Interviewer: The target is a DUF4949 domain-containing protein from Legionella, possibly just one domain of it: MKFSTKLSLLAGALIFAGSSFADPVCPDLKEIQLGGFSVAFGTANHYFTYKLSNYNTDTSWGFIMGPFAVPTREAALEAAYSALSSMNGSGIYYHECIYSTGISDLYAIAIQDPIVIPEKLKESIKSLMQ

The starting binder is a nanobody: EVQLVESGGGLVQAGGSLRLSCAASGSPVHKNKVGWYRQAPGKQRVVVASIGILGSIYYSNSVKGRFTISRDNAKNTVYLQMNSLKPEDTAVYYCWLLNPNGNQYWGQGTQVTVSS

The predicted pose of the binder on its target:
């Protein structure tokens, strides 16, 4: 093309500006709501709920909600389903996805595998409970 | 209301070190996603480092191995230790907080200038 210099600059600018490695799109909240939770975990009277799913995306995500100050795992799952069903909006990505629960001190976070499982998660959960 | 106040910026020679501090009020730093962005003249504000609510730490490739983010929950303060500084690290550095409801908060920024 006769304007290959301009097209090359635009193509070059688009390549650099558009980055080949865009941030992942957070899972759609409706997909998370359809998935629910598979387990609750934690210590006495403080539980988090968890589900591992692709949520119709290209990667797997660990979705975590909590803490729930309740006496049993079953009570935590019930509270989590109720809170999740009431949520709206989109996740905000910053190497993890944060979803608004509308409830103070109740967190809803989606994290890509393989960051989710190490000792750091255990320490962070302890800190949130304090 | 969440407020963030940065300090510790200044002029430093290449290869030197600086430690930035961000004193937070209105919310505990350990219950929020926190981090540092920077904006060089004529450029977009970009992430430098962050700590997630569950403790995950991110560094941009340009600062990995040279910068260390940390927090002190008792002082409600976030730190950025910057070692082996280069002229391309020259920027205004902003403290950033993202709460669980999705609201973002920014400090006013602190200037870091690295001379050769």
């Amino acid at each position: 093309m006769k304007f290959s210099t301009k097209l090359s600059l635009l193509a070059g600018a688009l390549i650099f500006a558009g980055s080949s490695f865009a941030d992942p799109v957070c899972p759609d909240l409706k997909e998370i709501q359809l998935g629910g939770f598979s387990v609750a975990f934690g210590t006495a009277n403080h539980y988090f709920t968890y589900k591992l799913s692709n949520y119709n995306t290209d990667t797997s995500w660990g979705f975590i909600m909590g803490p729930f100050a309740v006496p049993t795992r079953e009570a935590a799952l019930e509270a989590a389903y109720s809170a999740l069903s009431s949520m709206n909006g989109s996740g905000i990505y910053y190497h993890e996805c944060i979803y608004s629960t509308g409830i103070s001190d109740l967190y809803a976070i989606a994290i890509q595998d393989p960051i989710v499982i190490p000792e750091k998660l255990k320490e962070s959960i302890k800190s949130l409970m304090q | 209301e969440v407020q963030l106040v940065e300090s510790g910026g200044g002029l430093v020679q290449a290869g030197g070190s600086l430690r930035l501090s961000c004193a937070a009020s209105g919310s505990p730093v350990h219950k929020n996603k926190v981090g540092w962005y920077r904006q060089a003249p004529g450029k977009q504000r970009v992430v430098v480092a962050s700590i997630g609510i569950l403790g995950s730490i991110y560094y941009s490739n340009s600062v990995k191995g040279r910068f260390t983010i940390s927090r002190d929950n008792a002082k409600n303060t976030v730190y950025l230790q910057m070692n082996s500084l280069k002229p391309e690290d020259t920027a205004v550095y902003y403290c950033w907080l993202l709460n669980p409801n999705g609201n973002q908060y920014w400090g006013q920024g602190t200037q870091v200038t690295v001379s050769s």

Where do they meet?

Designer: On the target's loop at Tyr94, His95 and Glu96, strand residues Ile98, Tyr107, Ile109 and Ile111, and a helix carrying Ser124 and Leu128. All structures and outcomes here are computed, not measured. Numbering runs sequentially along each chain, without an antibody scheme.

Interviewer: Edits are to the binder, and the residues they touch are the target's. What about leucine 54 to asparagine with leucine 98 to glycine? Leu54, in CDR2, touches Ile109 and Ile111, and its backbone hydrogen-bonds to Ser124. Leu98, in CDR3, meets Ile98.

Designer: The design ranks worse, with no reliable pose. Both edits remove hydrophobic contact, so either could be responsible.

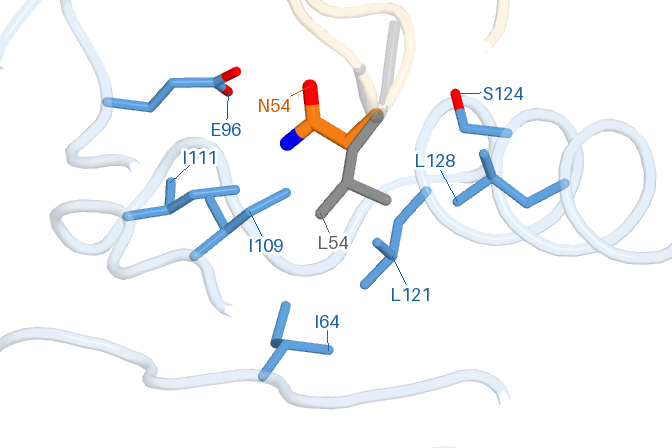
Leucine 54 to asparagine, overlaid on the earlier pose near target Ile109, Ile111 and Ser124, with the old side chain gray, the new orange and target residues blue. The close-ups each come from a single predicted structure, whose polar contacts are dashed; some don't hold up in repeat predictions, and the text doesn't count them.

Interviewer: And serine 50 to arginine with glycine 52 to leucine? These CDR2 residues only graze Tyr94 and Glu96, respectively.

Designer: The modelled interaction gets far stronger, making this the running best. Arg50 lies against Tyr94 and hydrogen-bonds to His95, while Leu52 covers His95 and Glu96. The longer side chains probably fill empty space, outweighing the loss of binder Lys33's salt bridge to Glu96.

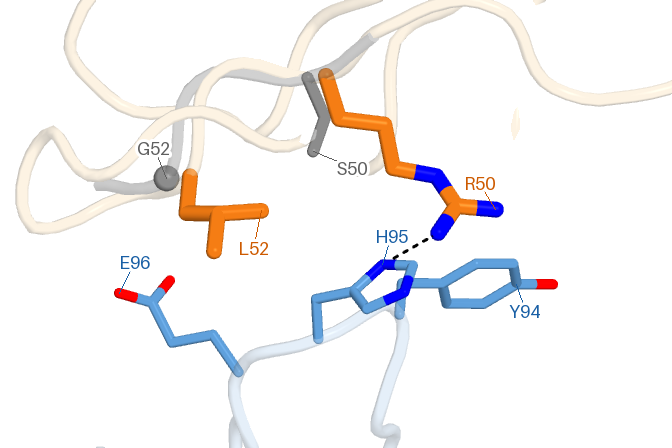
Serine 50 to arginine and glycine 52 to leucine, beside target Tyr94, His95 and Glu96.

Interviewer: Lysine 33 to methionine with isoleucine 53 to leucine? Lys33, in CDR1, hydrogen-bonds to the target loop's backbone and touches Glu96 and Ile98. Ile53, in CDR2, meets Ile98, Tyr107, Ile109 and Leu128.

Designer: This ranks better, and both edits carry forward. Met33 contacts Tyr94, Glu96 and Ile98, while Leu53 lets go of Leu128. Methionine may offer lysine's reach without the cost of burying a charge, though neither edit is tested alone.

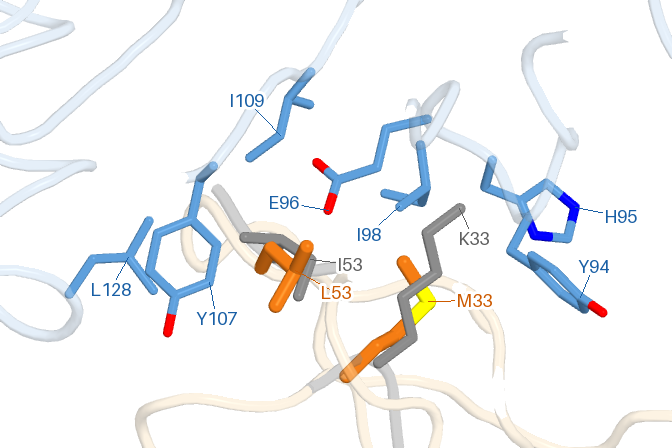
Lysine 33 to methionine and isoleucine 53 to leucine, with target Tyr94, Glu96, Ile98 and Tyr107.

Interviewer: In CDR3, Leu98 now rests on Tyr94, and Pro100 on Tyr107. What of leucine 98 to serine with proline 100 to glycine?

Designer: The calculation strongly disfavors it. Ser98 holds no lasting contact, and Gly100 only brushes the target. Both tyrosines lose a nonpolar partner, and glycine may also loosen the loop.

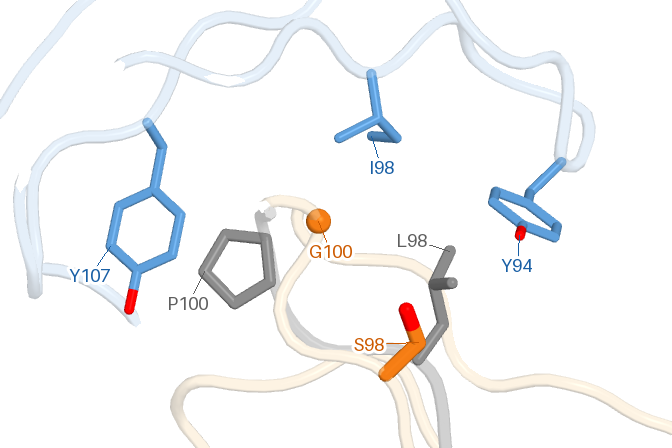
Leucine 98 to serine and proline 100 to glycine, near target Tyr94, Ile98 and Tyr107.

Interviewer: Arginine 50 to glutamine with leucine 54 to histidine? Arg50 engages Tyr94 and His95, and Leu54 sits on Ile109 and Ile111.

Designer: It ranks worse. Gln50 keeps the His95 hydrogen bond but leaves Tyr94. His54 hydrogen-bonds to Glu96 but leaves Ile109. The new bond apparently cannot repay the lost packing.

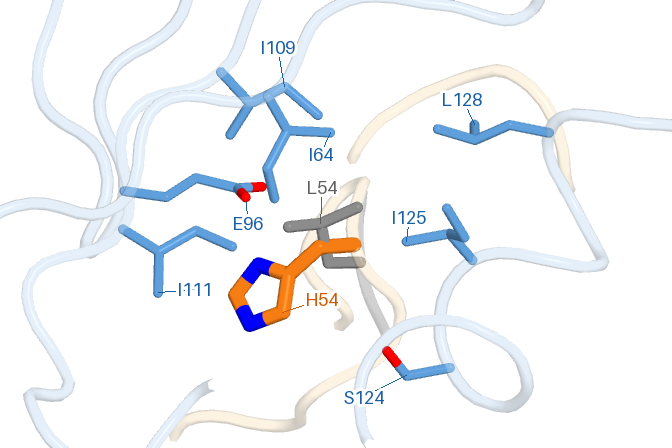
Leucine 54 to histidine, among target Glu96, Ile109 and Ile111.

Interviewer: How about histidine 30 to arginine, where CDR1 touches Ser127, with leucine 54 to valine over those same isoleucines?

Designer: The ranking is essentially unchanged, so neither edit is kept. Arg30 hydrogen-bonds with Ser127 and reaches Gln130. Val54 retains both isoleucines and also touches Glu96 and Ile125, suggesting that a smaller hydrophobic residue can serve here.

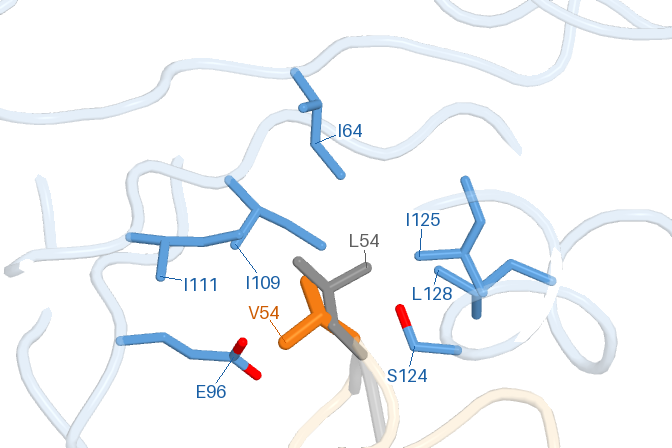
Leucine 54 to valine, with target Glu96, Ile109, Ile111 and Ile125.

Interviewer: Leucine 53 to phenylalanine with glycine 102 to leucine? Leu53 touches Ile98, Tyr107 and Ile109, while the binder's Gly102, in CDR3, has no stable partner.

Designer: The calculation favors this design, which becomes the running best. Phe53 keeps the same neighbors and the backbone hydrogen bond to Glu96. Leu102 reaches Ile92 and Ile98, and binder Asn101 gains contacts with the target's Gly102 and Ile103. Both edits plausibly bury more hydrophobic surface.

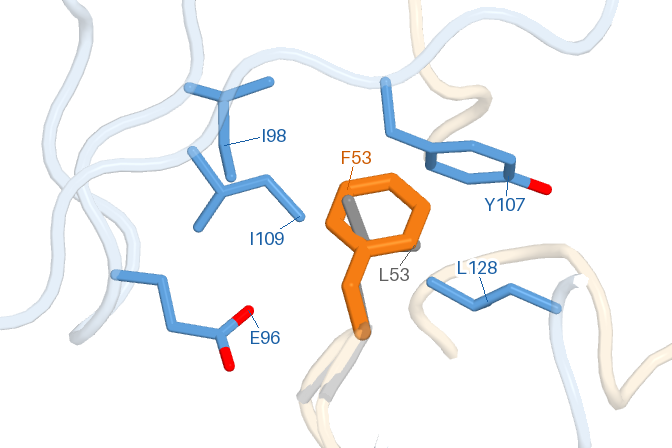
Leucine 53 to phenylalanine, against target Ile98, Tyr107 and Ile109.

Interviewer: Methionine 33 to phenylalanine with arginine 50 to alanine? Both old residues touch Tyr94, with Met33 also on Ile98 and Arg50 bonded to His95.

Designer: That ranks far worse and yields no dependable pose. Alanine lacks arginine's reach, and a rigid ring may fit poorly where methionine bends.

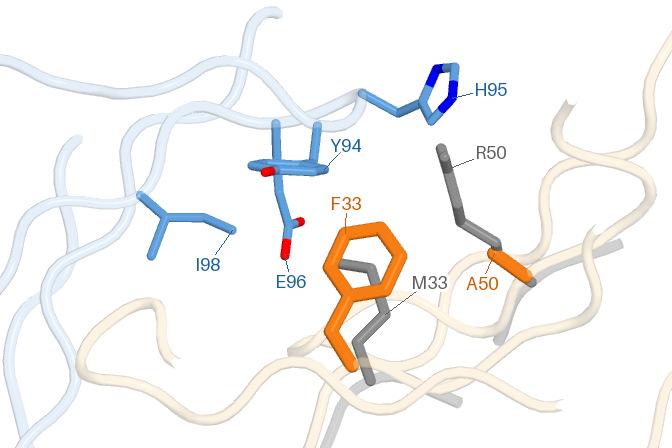
Methionine 33 to phenylalanine and arginine 50 to alanine, near target Tyr94, His95 and Ile98.

Interviewer: What about restoring starting residues, methionine 33 to lysine and leucine 52 to glycine? Met33 covers Tyr94 and Ile98, and Leu52 covers His95 and Glu96.

Designer: The modelled interaction gets much weaker. Lys33 regains its Glu96 salt bridge, but Gly52 hardly reaches the target, and binder Leu54 loses its contacts with Ile64 and Glu96. The salt bridge seems a poor substitute for close packing.

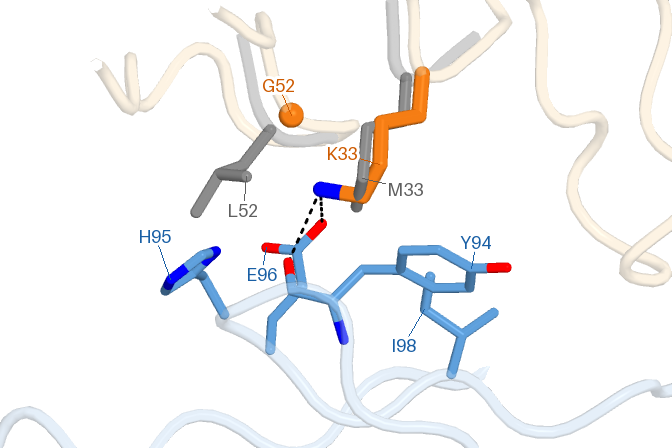
Methionine 33 to lysine and leucine 52 to glycine, beside target Tyr94, His95 and Glu96.

Interviewer: Leucine 52 to lysine with leucine 54 to serine? Leu52 lies on His95 and Glu96, and Leu54 on Ile64, Glu96, Ile109 and Ile111.

Designer: It is heavily disfavored, and no trustworthy pose emerges. Lysine might in principle pair with Glu96, but losing both leucines probably removes too much nonpolar contact.

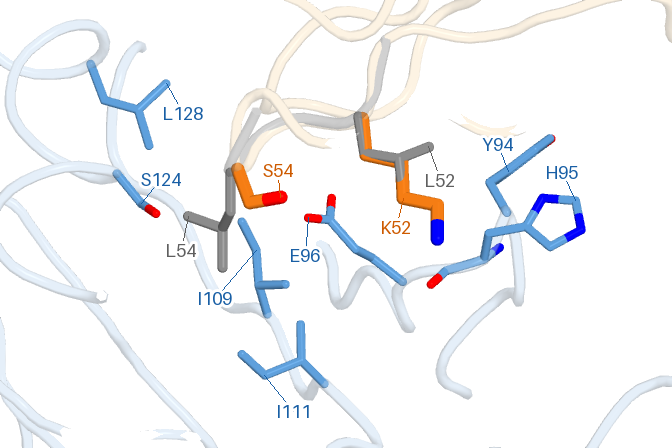
Leucine 52 to lysine and leucine 54 to serine, overlaid on the earlier pose near target His95, Glu96, Ile109 and Ile111.

Interviewer: Leucine 52 to glycine with phenylalanine 53 to isoleucine? These occupy the His95 and Glu96 surface and the patch of Ile98, Tyr107 and Ile109.

Designer: The design ranks worse. Ile53 keeps that patch and adds Leu128, but Gly52 only skims the loop, and binder Asn101 loses several contacts. The gap at 52 is a likely contributor.

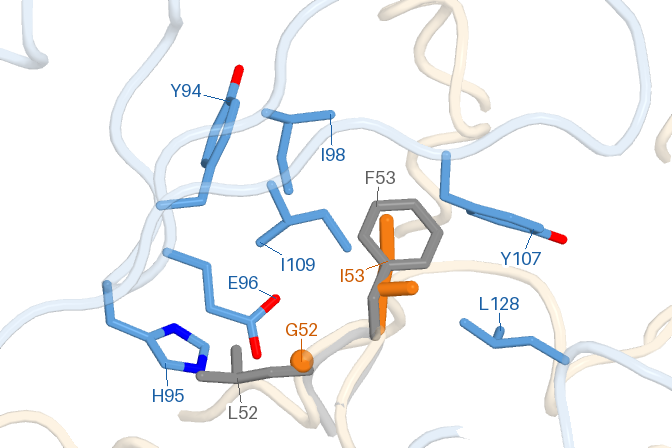
Leucine 52 to glycine and phenylalanine 53 to isoleucine, with target His95, Glu96, Tyr107 and Leu128.

Interviewer: Methionine 33 to isoleucine, at Tyr94 and Ile98, with leucine 52 to tyrosine, at His95 and Glu96?

Designer: The predicted interaction weakens sharply. Ile33 misses Ile98, and Tyr52 trades Glu96 for Tyr94. Binder Arg50 and Phe53 lose their hydrogen bonds to His95 and Glu96, so the bulky ring may be displacing its neighbors.

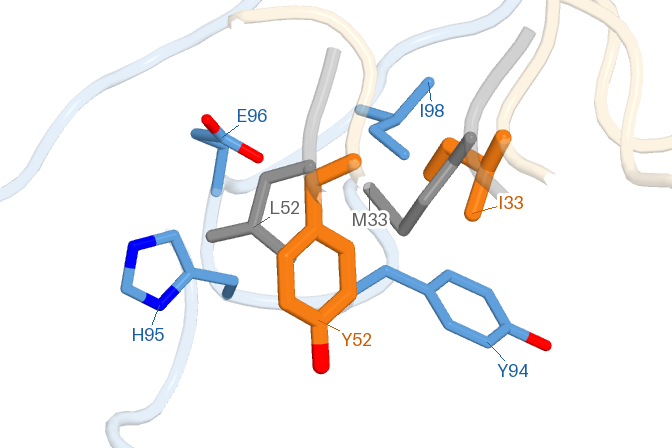
Methionine 33 to isoleucine and leucine 52 to tyrosine, around target Tyr94, His95, Glu96 and Ile98.

Interviewer: Leucine 52 to asparagine with phenylalanine 53 to valine? Again, the old residues cover His95 and Glu96, and Ile98, Tyr107 and Ile109.

Designer: This ranks far worse. Asn52 hydrogen-bonds to Glu96 but gives up His95. Val53 touches Tyr107 and Leu128, losing Ile98, Ile109 and the backbone bond to Glu96. Valine is probably too short to span the patch.

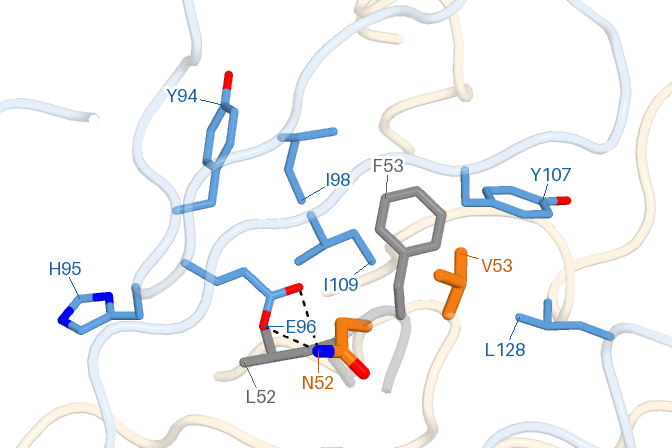
Leucine 52 to asparagine and phenylalanine 53 to valine, near target Glu96, Ile98, Tyr107 and Ile109.

Interviewer: Arginine 50 to asparagine with leucine 102 to glycine? Arg50 meets Tyr94 and His95, and Leu102 meets Ile92 and Ile98.

Designer: The calculation disfavors it. Asn50 scarcely reaches His95, and the new glycine has no lasting contact. Both side chains shrink away from the target, so the cost may be shared.

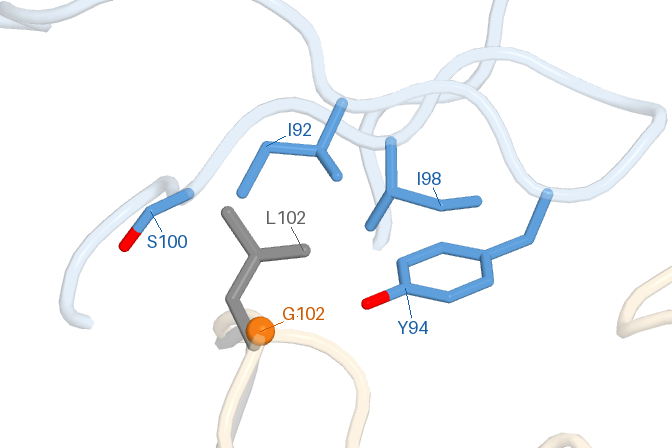
Leucine 102 to glycine, near target Ile92 and Ile98.

Interviewer: Leucine 52 to serine, at His95 and Glu96, with phenylalanine 53 to lysine, at Ile98, Tyr107 and Ile109?

Designer: It ranks far worse, without a credible pose. Serine likely leaves a gap, while lysine would put a charge on a hydrophobic surface.

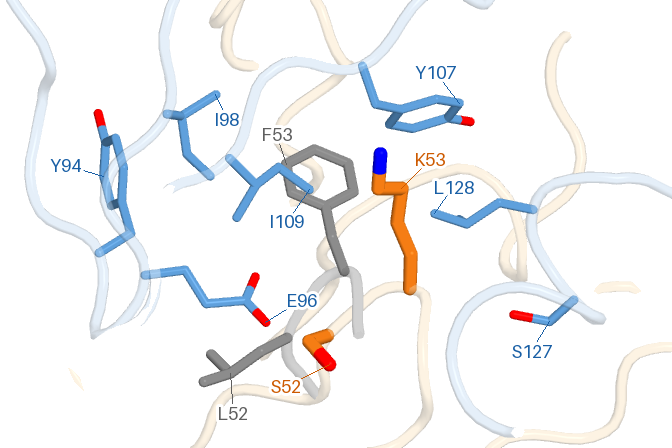
Leucine 52 to serine and phenylalanine 53 to lysine, overlaid on the earlier pose near target Glu96, Ile98, Tyr107 and Ile109.

Interviewer: Which design comes out best overall?

Designer: The one carrying Met33, Arg50, Leu52, Phe53 and Leu102. It ranks far better than the start, with a confidently predicted interface: EVQLVESGGGLVQAGGSLRLSCAASGSPVHKNMVGWYRQAPGKQRVVVARILFLGSIYYSNSVKGRFTISRDNAKNTVYLQMNSLKPEDTAVYYCWLLNPNLNQYWGQGTQVTVSS

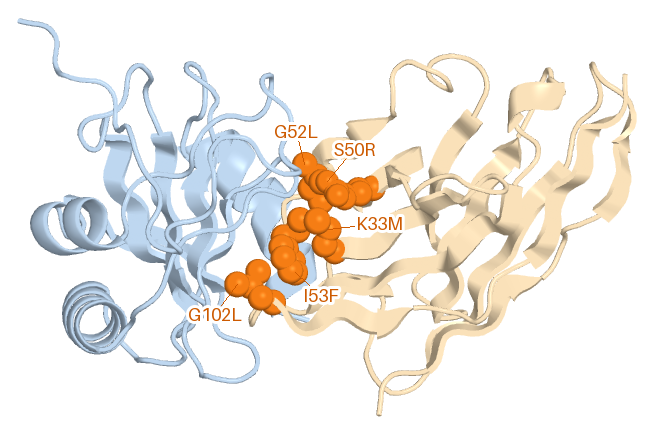
The final complex, with the target pale blue, the binder pale orange and the changed side chains as orange spheres.

Interviewer: What does this target want from a binder?

Designer: The predictions favor close coverage of its Tyr94 to Glu96 loop and the neighboring hydrophobic strands. On the binder, that means a long arginine at 50, leucine at 52 and flexible methionine at 33 against the loop. The strands suit a large hydrophobic residue at 53 and an aliphatic one at 54. In CDR3, Leu98 and Pro100 cover the target's tyrosines, and Leu102 extends the contact to Ile92.

The predictions disfavor shortening these side chains to glycine or small polar residues, adding rings at 33 or 52, and trading packing for a hydrogen bond or salt bridge to Glu96. Because the edits come in pairs, each single-position preference remains an inference.